# Side-chain replacements in a minibinder against the methylaspartate mutase S chain

The target is the methylaspartate mutase S chain from Actinomycetes.

Target sequence: MLMNPVNAAVAPRGRTILLSSVSSDSHTWNLVFLQLLLEETGHRVINLGACVADELLVQECSAIRPDLVVISTVNGHGQVDGLRLIRKLRSEPETRDTPVVIGGKLGITGGAEADDRARRLVSAGFSAVFQDDAEPTEIGRFLASLDHPAPRHPVATS

Starting binder sequence: SYMEELRRVKKLFDQMQELSDQFFDAVRKGDLKRAEEVLEEIIEFRKEVKRLSKTGFSEPAIIRRIKRFVPFMKAFIKDLKGVVEAMRNQ

Modelled complex:
Amino acid sequence: MLMNPVNAAVAPRGRTILLSSVSSDSHTWNLVFLQLLLEETGHRVINLGACVADELLVQECSAIRPDLVVISTVNGHGQVDGLRLIRKLRSEPETRDTPVVIGGKLGITGGAEADDRARRLVSAGFSAVFQDDAEPTEIGRFLASLDHPAPRHPVATS
Amino acid sequence: SYMEELRRVKKLFDQMQELSDQFFDAVRKGDLKRAEEVLEEIIEFRKEVKRLSKTGFSEPAIIRRIKRFVPFMKAFIKDLKGVVEAMRNQ
């Protein structure tokens, strides 16, 4: 019954999140929306902004050692830029194991092609892919899934 | 409902992004007059968002979030004014 949500709220399980776009994407306001959402749920967000070069992201990820990297892009080039970026992150020892998710508009077409893009991104090393129609709160649920992988965390066992 | 208001807030962020895209398209083309026009639209939009933060929503968490949006818009407008100034000096 008691998830102990009151006690959990008193001792928040804040994580450090590195939030970024890709080098070809100048969109900033989807990032601000995500930053505010994540901060409201108790996380510390370091927002690198738009047009982030791969090398800068790798350097910051190595220095900050965040619990999660969130890549948000809406310019339709997200698959290409995402694949390039994740390969670089997985090739470096300091960032190889950092969870990385990507979301937004990853390509022009939807449907089966969008599903195929998501599978390719996961195969390349992304921990999750959130499609353009994903609810804004899905990232928070992903973060919660990282907290206690050993014991069960069932909604139905209160 | 919270989700309905969250979607409304997301649309405000999308509108801000559309205006931002128009501004930087004008900058890329060297179109100073267009950049100035879009900057004025962004300033007007910020005023609208600030007004909505006071009376446009009912969910407390949504109100807090939209009120935090306004300072980001103000900082962005300051940056855009600097870009316009740089264009004028070219």
């Amino acid at each position: 019954m008691l998830m102990n949500p009151v006690n959990a709220a008193v001792a928040p399980r804040g994580r450090t999140i590195l939030l970024s776009s890709v080098s070809s994407d100048s969109h900033t306001w989807n990032l601000v929306f995500l930053q505010l959402l994540l901060e409201e749920t108790g996380h510390r967000v370091i927002n690198l902004g738009a047009c982030v070069a791969d090398e800068l992201l790798v350097q910051e990820c190595s220095a900050i050692r965040p619990d999660l990297v969130v890549i948000s892009t809406v310019n339709g080039h997200g698959q290409v830029d995402g694949l390039r970026l994740i390969r670089k992150l997985r090739s470096e020892p300091e960032t190889r194991d950092t969870p990385v998710v990507i979301g937004g508009k990853l390509g022009i077409t939807g449907g089966a092609e969008a599903d195929d893009r998501a599978r390719r991104l996961v195969s390349a090393g992304f921990s999750a892919v959130f499609q353009d129609d994903a609810e804004p709160t899905e990232i928070g649920r992903f973060l919660a899934s990282l907290d206690h992988p050993a014991p069960r965390h069932p909604v139905a066992t209160s | 409902s919270y989700m309905e208001e969250l979607r409304r807030v997301k649309k405000l962020f999308d509108q801000m992004q559309e205006l931002s895209d128009q501004f930087f398209d004008a900058v890329r083309k060297g179109d100073l007059k267009r950049a100035e026009e879009v900057l004025e639209e962004i300033i007007e939009f910020r005023k609208e968002v600030k007004r909505l933060s006071k009376t446009g929503f009912s969910e407390p968490a949504i109100i807090r979030r939209i009120k935090r949006f306004v300072p980001f818009m103000k900082a962005f407008i300051k940056d855009l004014k600097g870009v316009v100034e740089a264009m004028r000096n070219q």

All structures, and all gains, losses and unchanged outcomes described here, are computed rather than measured.

## Helix 1 beside target H27 and W29

The first round makes the replacement Q17L in binder helix 1, and the variant underperforms in silico. Q17 rests against target H27 and W29 and hydrogen-bonds to the backbone of T28 and W29. Leucine cannot form these bonds, but the variant has no reliably modelled pose, so the cause is uncertain. The starting design remains the template, the best design so far on which each replacement is made.

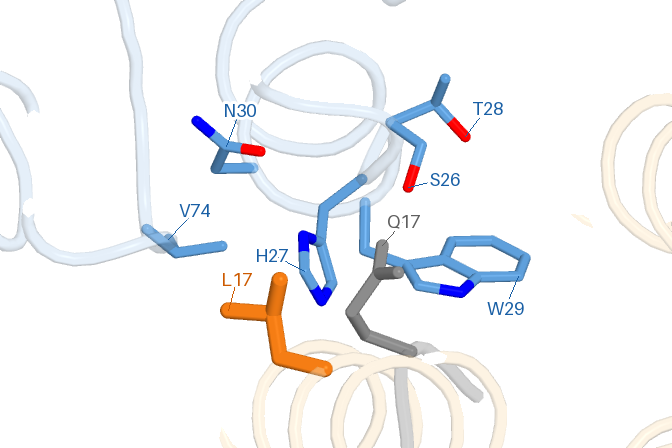
Q17L near target H27, T28 and W29, with the old side chain gray, the new one orange and target residues blue. Dashes in these pictures mark polar contacts in a single prediction; the text follows the consensus of the predictions, so the two can differ.

One turn along the helix, D21N leaves predicted binding about the same and is not kept. Aspartate hydrogen-bonds to target H27, whereas asparagine only grazes it, suggesting that this bond contributes little.

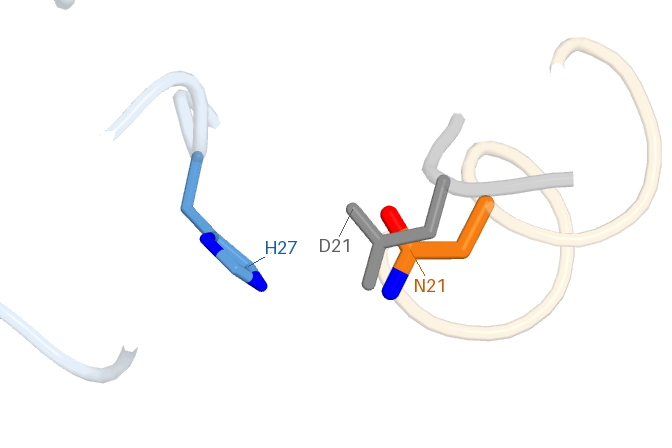
D21N beside target H27.

D21E is likewise neutral in silico. The longer glutamate preserves the hydrogen bond and also lies against target H27, but the added contact brings no evident advantage, and the template retains D21.

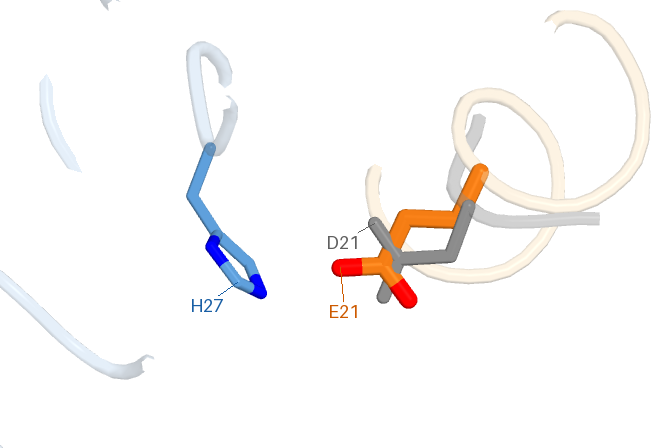
D21E beside target H27.

## Helix 3 along the target helix

R65I, in binder helix 3, produces a large predicted gain. Arginine lies against target L36 and L37 and forms a salt bridge with E40; isoleucine gives up the bridge and packs against all three. A compact hydrophobic side chain plausibly suits the two leucines better than a flexible, charged one.

Contacts also shift elsewhere. Binder M3, L6 and A61 now meet target T137, L37 and E40, respectively, while binder F13 loses target L36 and binder M73 loses target W29. Some of the gain may therefore reflect a resettling of the interface. This variant becomes the template.

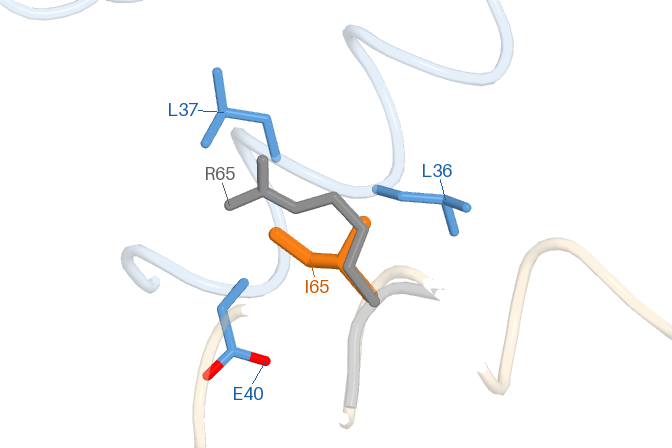
R65I with target L36, L37 and E40.

Further along helix 3, F72K makes no appreciable difference to predicted binding. Lysine contacts target W29 and V32 as phenylalanine does, perhaps because its methylene groups can stand in for the ring. F72 stays.

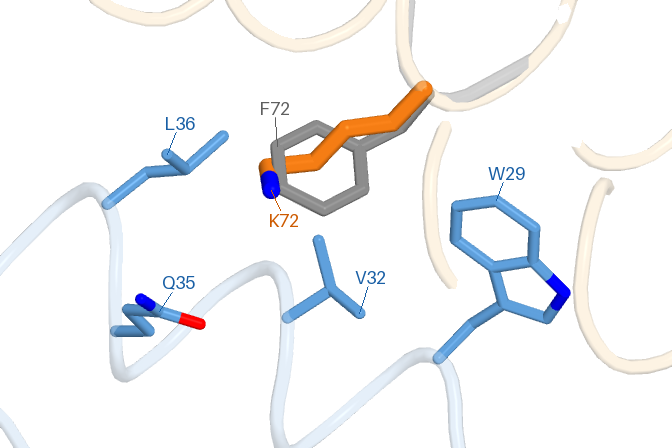
F72K with target W29, V32, Q35 and L36.

## The N-terminal end of helix 1

The Y2F variant performs on a par with the template in silico and is set aside. Binder Y2 only brushes target L37, and phenylalanine, which lacks the hydroxyl, makes no persistent contact with the target.

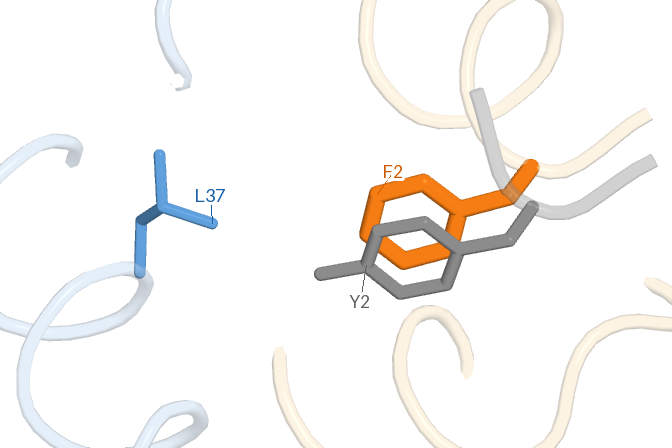
Y2F near target L37.

With R7N, predicted binding is again essentially unchanged. Arginine forms a salt bridge with E135 in a target loop, while the shorter, neutral asparagine just reaches target P136. This charge pair appears dispensable, although the template keeps R7.

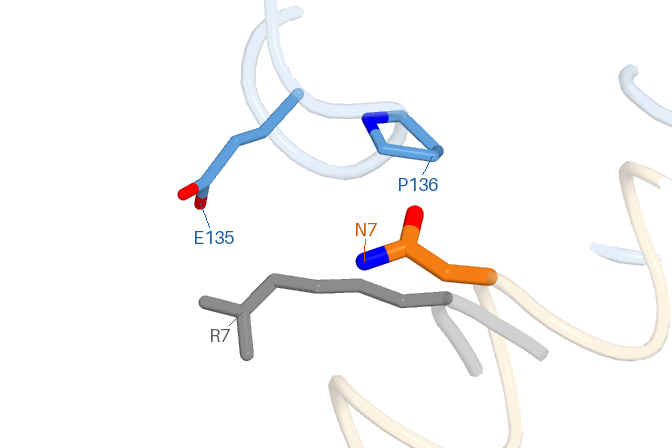
R7N near target E135 and P136.

## Around target W29 and E39

M16I, in helix 1, yields neither a predicted gain nor a loss. Methionine and isoleucine both sit against target W29, suggesting that this contact accepts either hydrophobic shape. The replacement is not carried forward.

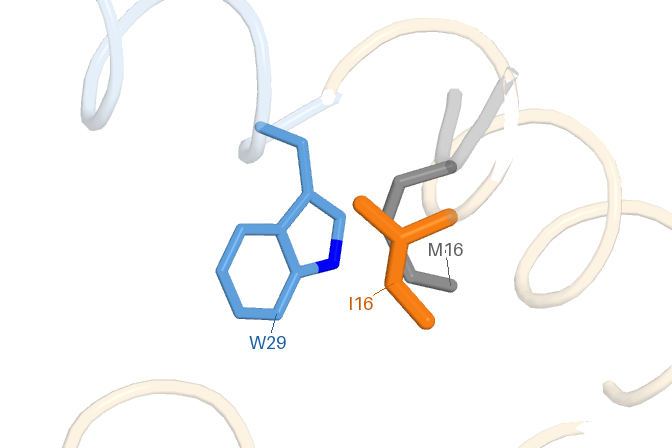
M16I beside target W29.

The Q17I variant is predicted to bind more tightly and becomes the template, which now carries both R65I and Q17I. Glutamine contacts target H27 and W29 and hydrogen-bonds to the W29 backbone. Isoleucine instead packs against target W29 and N30, and binder M3 picks up a contact with target E135.

Hydrophobicity alone is an unlikely explanation, since leucine at this position underperforms in silico. The β-branched shape of isoleucine may fit the site better, although the comparison is imperfect because Q17L is made on a template without R65I.

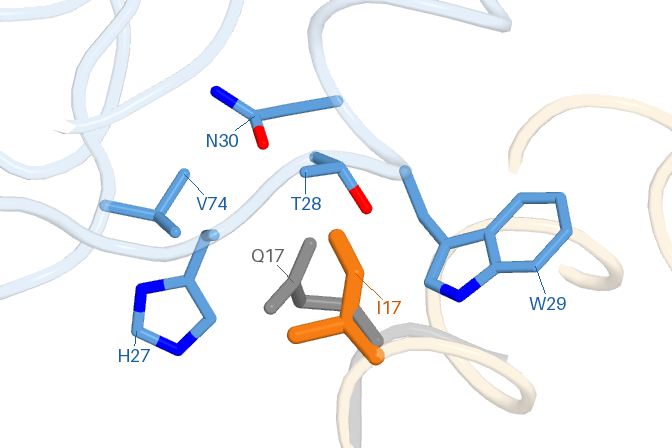
Q17I with target H27, T28, W29 and N30.

In helix 3, R68W gives a far poorer predicted binder and is discarded. Arginine touches target L36 and forms a salt bridge with target E39. Tryptophan maintains the leucine contact but cannot pair with the carboxylate, so either the missing charge or the added bulk could be responsible.

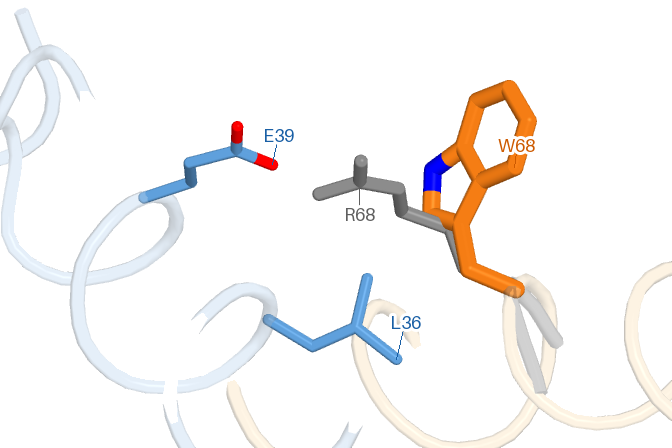
R68W with target L36 and E39.

The next round, F13T in helix 1, roughly matches the template in silico. Phenylalanine spans target W29, V32 and F33, whereas the smaller threonine reaches only W29 and F33. Other residues may compensate: binder F69 gains contacts with target V32 and L36, and binder M73 regains target W29. The template keeps F13.

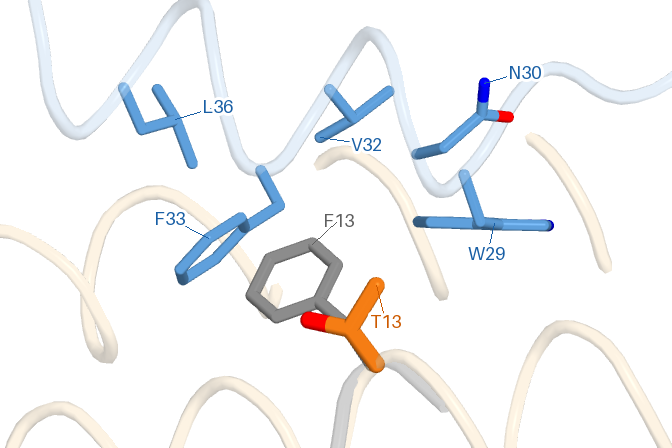
F13T among target W29, V32, F33 and L36.

R68E causes a large predicted loss and is not adopted. Glutamate still contacts target L36, but it removes the salt bridge and places a negative charge near target E39. Two very different replacements thus preserve the leucine contact, lose the bridge and fare much worse, which points to the pairing of binder R68 with target E39 as the important feature.

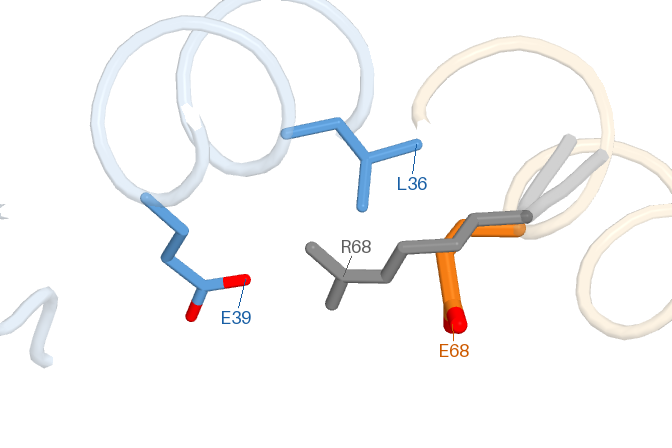
R68E with target L36 and E39.

## The margins of the helix 1 interface

Y2D has no clear effect on predicted binding. Tyrosine makes only glancing contact with target L37 and T137, and aspartate holds no stable contact. Together with Y2F, this suggests that binder position 2 matters little, and Y2 remains.

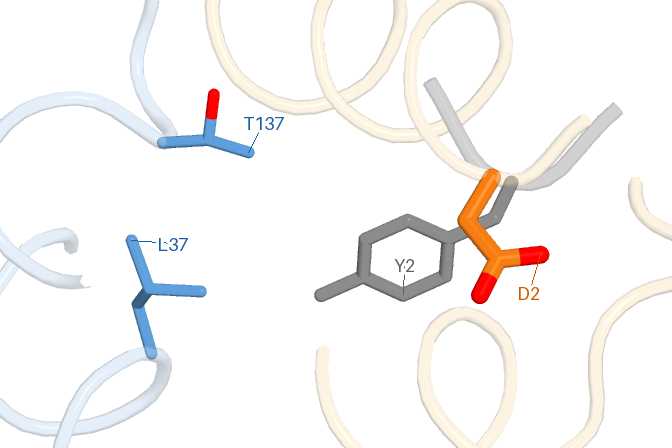
Y2D near target L37 and T137.

At the neighbouring position, M3E is an equally good predicted binder, to a first approximation. Methionine lies against target E135 and T137, while glutamate only skims T137. That packing seems to add little, and the template is unchanged.

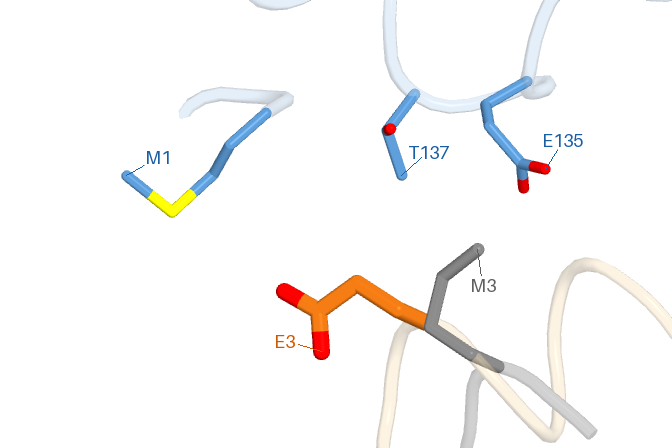
M3E near target M1, E135 and T137.

S20T is predicted to bind about as tightly as the template and is not retained. Serine scarcely reaches target W29, whereas threonine hydrogen-bonds to it. The new bond may simply offset the cost of taking its polar groups away from water.

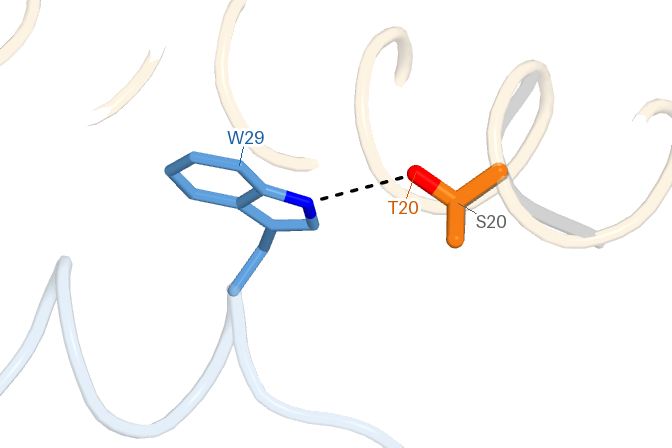
S20T beside target W29.

## The interface as a whole

The best design overall carries R65I and Q17I. It far outperforms the starting design in silico, and its interface is modelled with confidence.

Final binder sequence: SYMEELRRVKKLFDQMIELSDQFFDAVRKGDLKRAEEVLEEIIEFRKEVKRLSKTGFSEPAIIRIIKRFVPFMKAFIKDLKGVVEAMRNQ

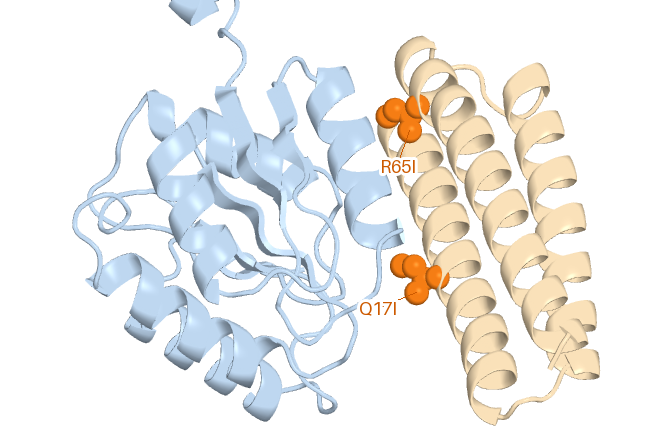
The final complex, with the target pale blue, the binder pale orange and the side chains introduced by Q17I and R65I as orange spheres.

The predictions favor a binder that covers the hydrophobic stretch of target W29, V32, F33, L36 and L37 while pairing with the acidic E39. Three binder positions stand out. Position 65 favors isoleucine over arginine against target L36 and L37, and in the final design target E40 has a salt-bridge partner in binder R64. Position 17 favors isoleucine against target W29 and N30. Position 68 favors arginine, probably because its positive charge reaches target E39.

Binder L6, V9 and K10 cover target F33, and binder F13, M16, F69, F72 and F76 surround target W29. Of these, positions 13, 16 and 72 each tolerate the one replacement tried, with the W29 contact preserved; the others are untested.

The predictions argue against tryptophan or glutamate at binder position 68, and against treating leucine as equivalent to isoleucine at position 17. They show little return from the changes tried at positions 2, 3, 7, 20 and 21, even where a hydrogen bond is added.